# Designing an antibody against a copper chaperone

This site on a Methylophilaceae copper chaperone mixes charged side chains, polar amides and small nonpolar patches. A binder has to cover the nonpolar surface while finding partners for the polar groups it takes out of water. All structures and binding effects described here are computed, not measured.

Target sequence: MTTYKVEKISCMGCVNAITRVLQQGDATARVDADLTSKLIHVEASLSVEEVQQRLERAGYPAVLQA

Starting antibody Fv: VH: QVQLVQSGAEVKKPGSSVKVSCKASGGTFSNHEVSWVRQAPGQGLEWMGWIFPSDGVTNYAQKFQGRVIITADESSNTAYMELNSLKSEDTAVYYCAKELLEETPRGRYYYNPGLDIWGQGTMVTVSS VL: DIVLTQTPLSLPVSLGDQASISCRSSQSLDSDGGFGFVHWYLQKPGQSPKLLIYKDSIRFSGVPDRFSGSGSGTDFTLKISRVEAEDLGVYFCSQDNYKGEYTFGAGTKLELK

In silico complex, binder last:
Amino acid sequence: MTTYKVEKISCMGCVNAITRVLQQGDATARVDADLTSKLIHVEASLSVEEVQQRLERAGYPAVLQA
Amino acid sequence: QVQLVQSGAEVKKPGSSVKVSCKASGGTFSNHEVSWVRQAPGQGLEWMGWIFPSDGVTNYAQKFQGRVIITADESSNTAYMELNSLKSEDTAVYYCAKELLEETPRGRYYYNPGLDIWGQGTMVTVSS
Amino acid sequence: DIVLTQTPLSLPVSLGDQASISCRSSQSLDSDGGFGFVHWYLQKPGQSPKLLIYKDSIRFSGVPDRFSGSGSGTDFTLKISRVEAEDLGVYFCSQDNYKGEYTFGAGTKLELK
């Protein structure tokens, strides 16, 4: 499970969109989001680079967190 | 299991409006994406829009932009679809349907595409 | 805009036949366009649609294993290994984009010869 900061996440529609985008690369991908902190927790087989690339193309730039 | 129960059939005049309700029982709407889909007699399915009842955010199909208003009331576990400026071609069965949802251990939700639970449909007839 | 073309529009069968229904997307669903998955629904006469297959190939809970979905890119297929009477009705494919916007094919009516 890897955590990213996604500044543009503002609503549940954003969470659903992020989930769908990652599921195109890994159909088993799961996303748990906190709209207050703007953190997402990603369970996927995708690399960090693949996650970031997919989210950037969808308009949700993601910054890897510790 | 959640069930979606819709309001009864309606007969409307052209130019009027209709508001169809969709109530969840055996569960809650608040974290679900709820879509409205219609089906004209003898025809296929047409997506109209969705709402997230928890924050009230909507997305409407371009064809219905400006005529459709989708709302939700969390306290009554009910979503609504209002279609304005009705025309005869709006005669259809209107369905509500929800997206697949998996509850997380942290009390949030994993979302999956696909509409797993559908209401029974509401026939709206627009005639002069 | 994605257009889903289903073929055939009518599929007459005998019980026990294998059936195959095609759904072709006007754009590739594997591409970097944010377009989503194909889903399959069955609508029996007088009933609401019921989800059968989601995300191309995953059977929904309670759906018999005689139903299978496959495909990628522009070509998707629903197969029924042995048609039973309860399988008769209209089958719709659909797809979503990353914003949760759905489109549907025109449907395929599975009916007895």

HC and LC mark the antibody's heavy and light chains, each numbered sequentially. Every mutant is made from and compared with the baseline, the best design so far.

## The heavy-chain loops and their light-chain neighbours

What does HC R108Y do in CDR-H3? Predicted binding is reduced. The arginine forms salt bridges with target D32 and D34, whereas tyrosine only rests against target M1 and D32. HC Y110 also loses its hydrogen bond to target E43, so lost polar pairing is a plausible cause.

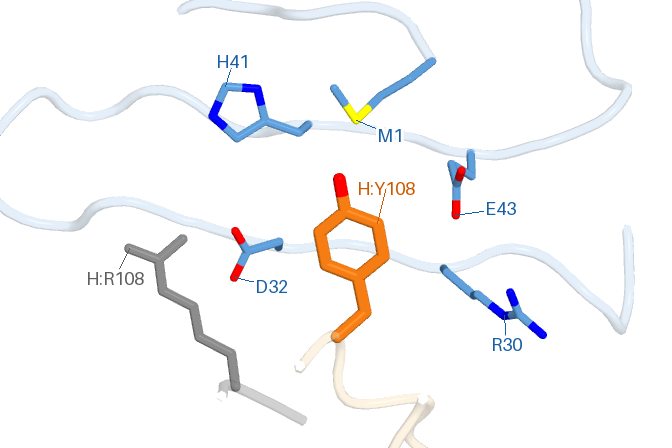
HC R108Y, with the old binder laid onto the new pose, shows the old side chain in gray, the new in orange, and target residues including M1, D32 and E43 in blue. Dashes in these pictures mark polar contacts in a single prediction; some don't hold up in repeat predictions, and the text doesn't count them.

How does HC E99Y with LC F35M/G100Y fare? This mutant is predicted to bind far worse and cannot be placed reliably on the target. In the baseline, HC E99 hydrogen-bonds to target N16 and pairs with R20, while LC F35 and G100 graze target Q24 and R20, respectively. New rings near R20 may crowd it, but no single swap can be blamed.

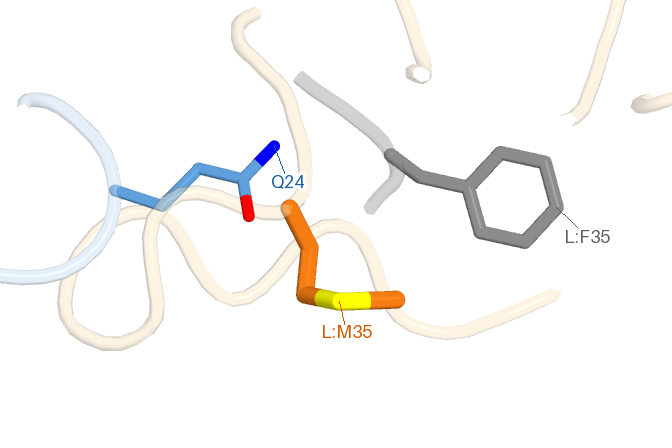
LC F35M appears beside target Q24, with the mutant laid onto the earlier pose.

What follows from HC Y110N in CDR-H3? It is predicted to be strongly deleterious. The tyrosine lies across target R30, V31 and D32 and hydrogen-bonds to E43; with asparagine, no dependable complex emerges. A small polar amide probably cannot replace that packing surface.

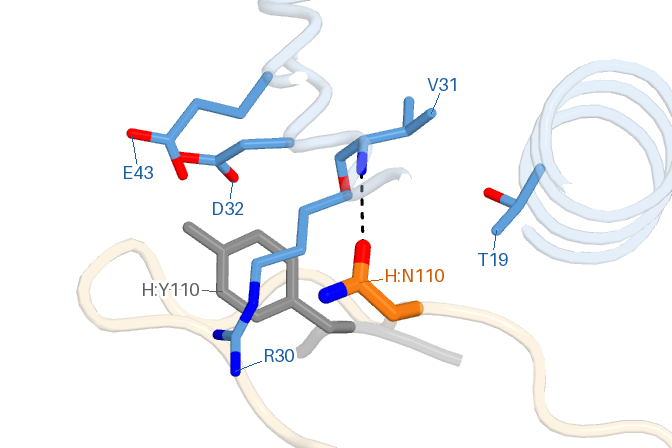
HC Y110N is shown with target R30, V31, D32 and E43.

What happens when HC E33D shortens an acid in CDR-H1? Predicted binding is sharply reduced. The glutamate hydrogen-bonds to target N16, while the mutant's placement is uncertain. Since the charge is unchanged, reach or geometry seems to matter here.

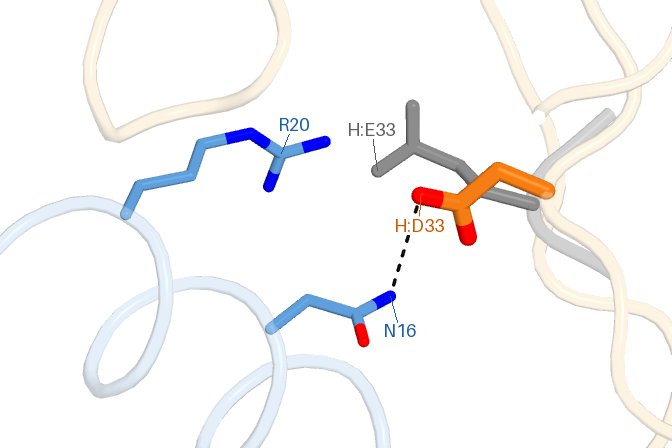
HC E33D is shown with target N16 and R20.

How do HC D55Q in CDR-H2 and LC D96Y in CDR-L3 act together? The mutant is predicted to bind much worse, with no trustworthy pose. HC D55 hydrogen-bonds to the backbone of target M12 in the baseline, and LC D96 forms a salt bridge with target R20. Removing either acid, or adding the bulky ring, could be responsible.

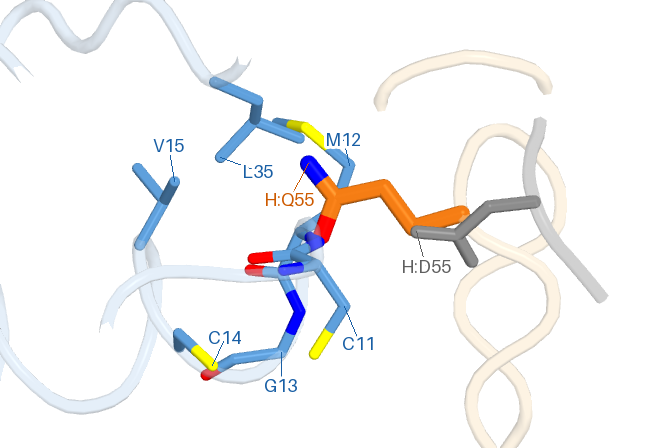
HC D55Q appears near target C11, M12, G13 and C14, with the mutant laid onto the earlier pose.

What is the effect of HC E99D in CDR-H3? Predicted binding is essentially unchanged, and the swap is not kept. Aspartate gives up the salt bridge to target R20 and only brushes N16. HC Y111, however, trades contacts with target M12 and V15 for T19 and R20, which may compensate.

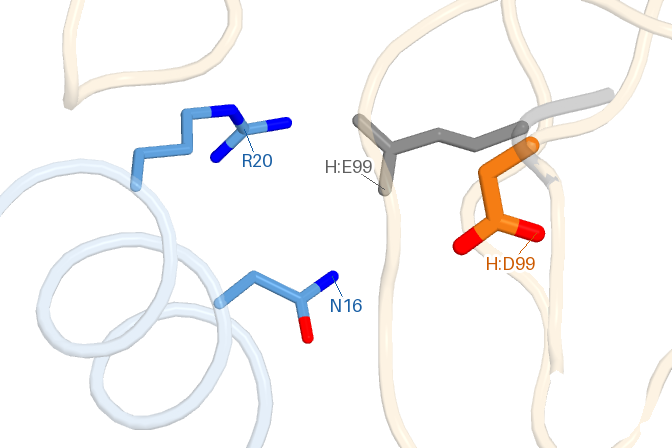
HC E99D is drawn with target N16 and R20.

How does HC Y110V compare with the baseline? It is predicted to bind worse. Valine still meets target R30 and V31, but loses the D32 contact and the E43 hydrogen bond. Its penalty is milder than asparagine's, suggesting that a small nonpolar group does part of the ring's job.

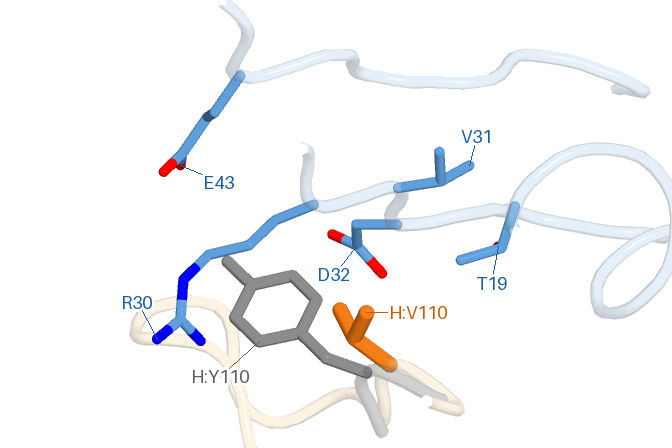
HC Y110V is drawn with target R30, V31, D32 and E43.

## Facing the target's helices

What does LC S31D do in CDR-L1? Predicted binding is improved, and this mutant replaces the starting design as the baseline. Serine has no lasting target contact, whereas aspartate forms a salt bridge with target R54. That pairing apparently outweighs the loss of LC Y102's hydrogen bond to target R20.

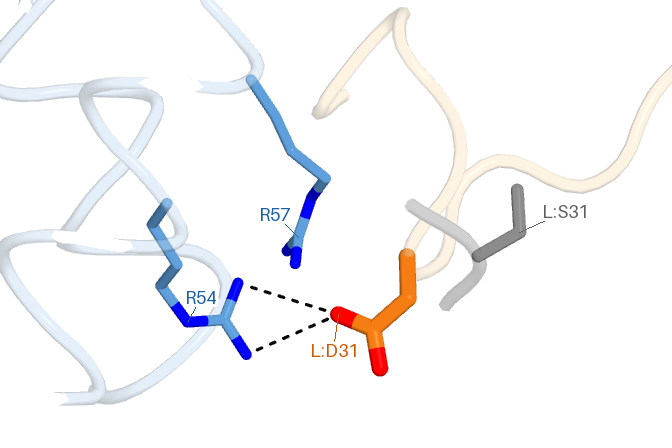
LC S31D is shown with target R54 and R57.

What comes of HC L100N with LC D96E? The pair is predicted to be beneficial, and both swaps join the baseline. LC E96 keeps the salt bridge to target R20 with a longer side chain, while HC position 100 makes no steady contact before or after. HC Y111 gains contacts with target N16, T19 and R20 as CDR-H2 loses some packing. The contribution of each swap is unresolved.

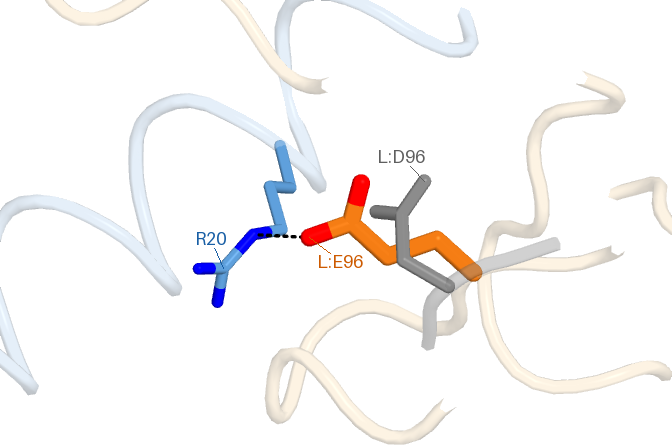
LC D96E is shown beside target R20.

How does CDR-H3 respond to HC E99Q/N112L? Predicted binding is reduced. HC E99 only skims target R20 in this baseline, and glutamine hydrogen-bonds to N16 instead; the new leucine just reaches target Q23. Removing a negative charge near R20 may be costly, as may the lost light-chain contacts with target Q24 and R54.

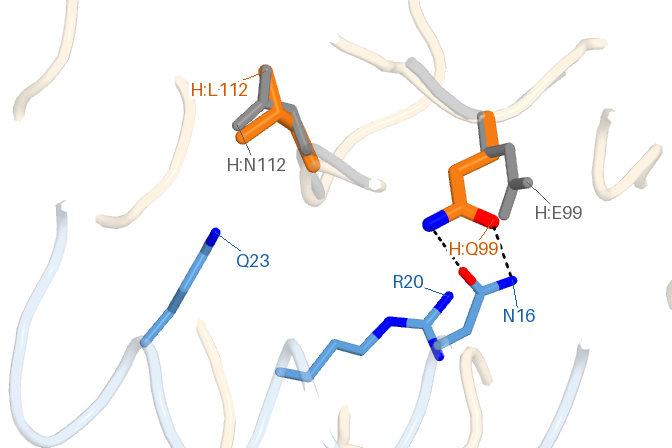
HC E99Q/N112L is drawn with target N16, R20 and Q23.

What about HC Y111F/N112W with LC F35E? The combination is predicted to be highly deleterious. HC Y111 engages target N16, T19, R20 and Q23, but phenylalanine loses these contacts and HC W112 covers that patch without the hydrogen bonds. Meanwhile, LC E35 forfeits the ring's packing against target V21, Q24 and R54. Either disruption could contribute.

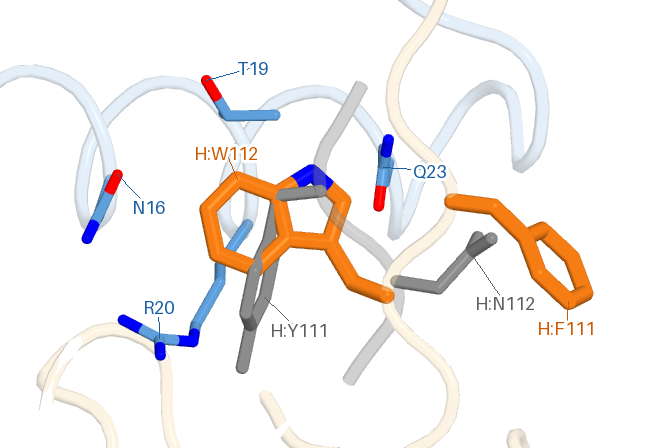
HC Y111F/N112W appears with target N16, T19, R20 and Q23, with the old binder laid onto the new pose.

What does LC N97T do in CDR-L3? The mutant is predicted to bind worse. Both side chains make only glancing contact with target R20, so direct contacts do not explain this. LC L29 loses a backbone hydrogen bond to target Q24, which may reflect a shift in the neighbouring loop.

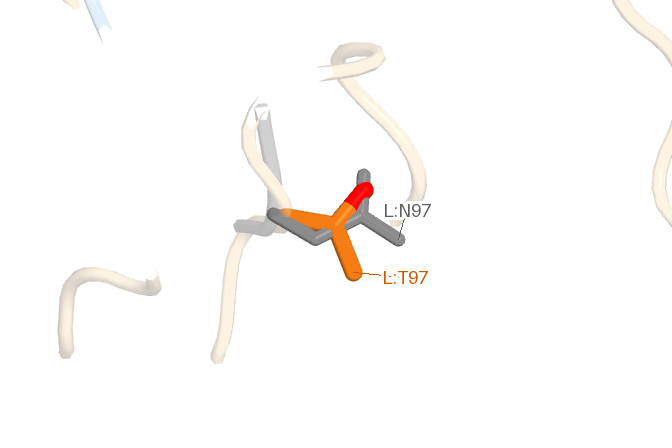
LC N97T is shown with no target residue close enough to draw.

How does HC Y110L with LC F35Y/F60A turn out? The set is predicted to be roughly neutral and is not carried forward. HC L110 retains contact with target R30 but not V31. LC Y35 preserves the ring's packing and adds a hydrogen bond to the backbone of target R54, while LC position 60 stays out of steady contact. Small gains and losses may cancel.

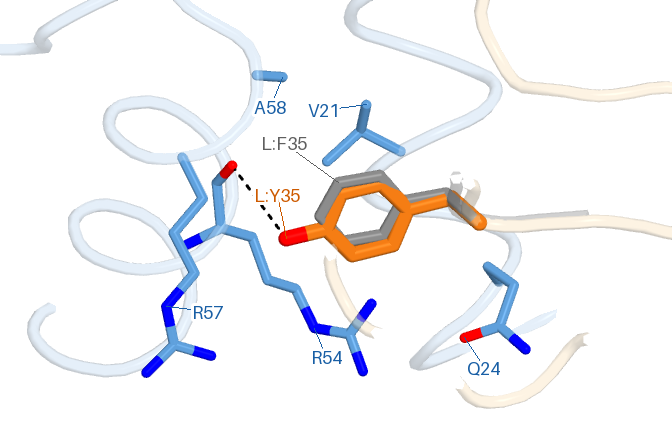
LC F35Y is shown with target V21, Q24, R54, R57 and A58.

What is the result of LC D30Q/F35A/N97D? Predicted binding is reduced. LC Q30 loses the hydrogen bond to target Q24, and LC A35 offers a backbone hydrogen bond to Q24 in place of broad ring packing. LC D97 remains at the fringe of target R20. The missing ring is a plausible cause, though this mutant does not isolate it.

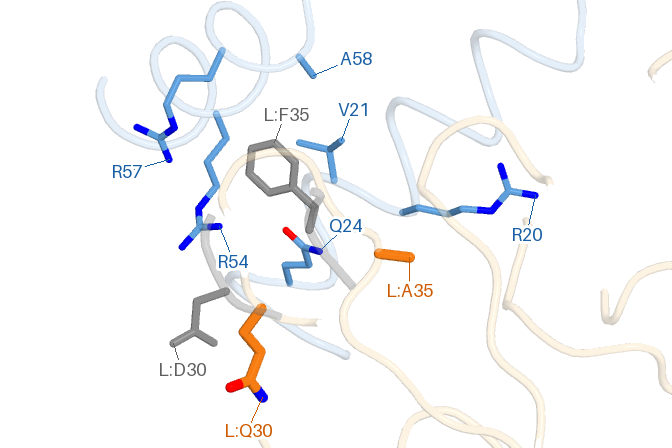
LC D30Q/F35A is drawn with target R20, V21, Q24 and R54.

## Along CDR-H3 and beside CDR-L1

What happens with HC G114P in CDR-H3? Predicted binding stays about the same, so the baseline stands. Neither residue holds a target contact, but proline restricts the backbone and may shift the loop. HC R106 gains interactions with target D32 and H41, while HC Y111 loses its packing with target N16 and its hydrogen bond to R20.

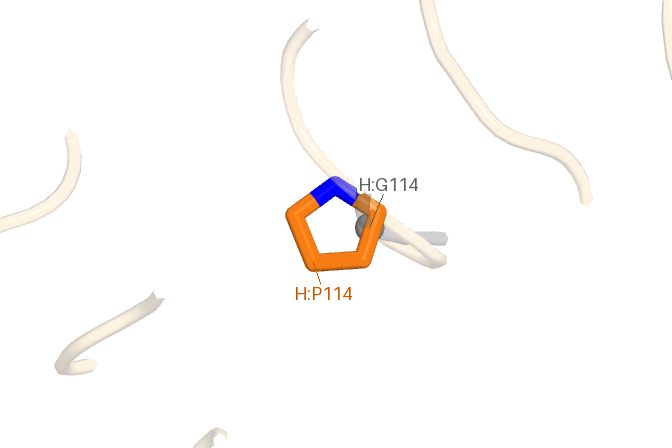
HC G114P is shown with no target residue near enough to draw.

How does HC R108P/N112L with LC G36S fare? It is predicted to bind better and becomes the baseline. HC L112 settles against target T19, where asparagine had no steady contact, and LC Y98 gains packing with target A17. LC S36, like glycine, only grazes target Q24. The added nonpolar contact may outweigh the costs: HC P108 gives up the salt bridge to target D32, HC Y111 loses contacts, and HC R106 approaches the like-charged target R30. No swap earns the credit alone, particularly as HC N112L also appears in an earlier mutant predicted to bind worse.

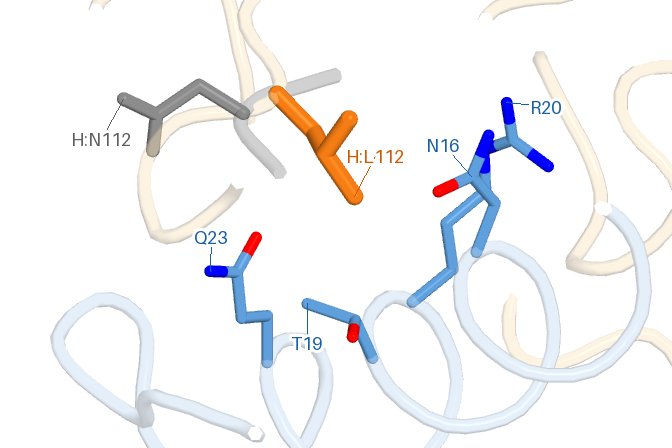
HC N112L is shown with target N16, T19, R20 and Q23.

## The whole interface

The best design carries HC L100N/R108P/N112L and LC S31D/G36S/D96E. It is predicted to bind far better than the start, with a confidently modelled interface.

Final sequence: VH: QVQLVQSGAEVKKPGSSVKVSCKASGGTFSNHEVSWVRQAPGQGLEWMGWIFPSDGVTNYAQKFQGRVIITADESSNTAYMELNSLKSEDTAVYYCAKENLEETPRGPYYYLPGLDIWGQGTMVTVSS VL: DIVLTQTPLSLPVSLGDQASISCRSSQSLDDDGGFSFVHWYLQKPGQSPKLLIYKDSIRFSGVPDRFSGSGSGTDFTLKISRVEAEDLGVYFCSQENYKGEYTFGAGTKLELK

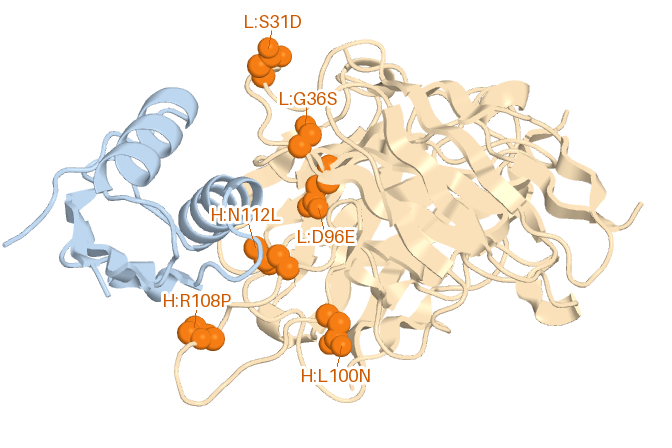
The final complex shows the target in pale blue, the binder in pale orange, and side chains that differ from the start as orange spheres.

The predictions favor acids facing the target's helical arginines. HC E33, HC E99 and LC E96 all pair with target R20 in the final model. Glutamate is strongly preferred to aspartate at HC 33, while HC 99 tolerates either. LC D31 is predicted to help when introduced opposite target R54, although that salt bridge is not among the final contacts.

They also favor substantial nonpolar side chains around those charges. LC F35, F37 and Y98 cover the helical surface around target V21, Q24 and A58. HC F52 and Y109 meet target M12, HC L112 meets T19, and HC Y110 lies against R30. Tyrosine at LC 35 and leucine at HC 110 appear tolerable, at least in combination.

The models argue against asparagine or valine at HC 110, tyrosine at HC 108 and threonine at LC 97. With less certainty, because these swaps come in groups, they also disfavor removing the ring at LC 35 or replacing the acids around target R20 with uncharged side chains.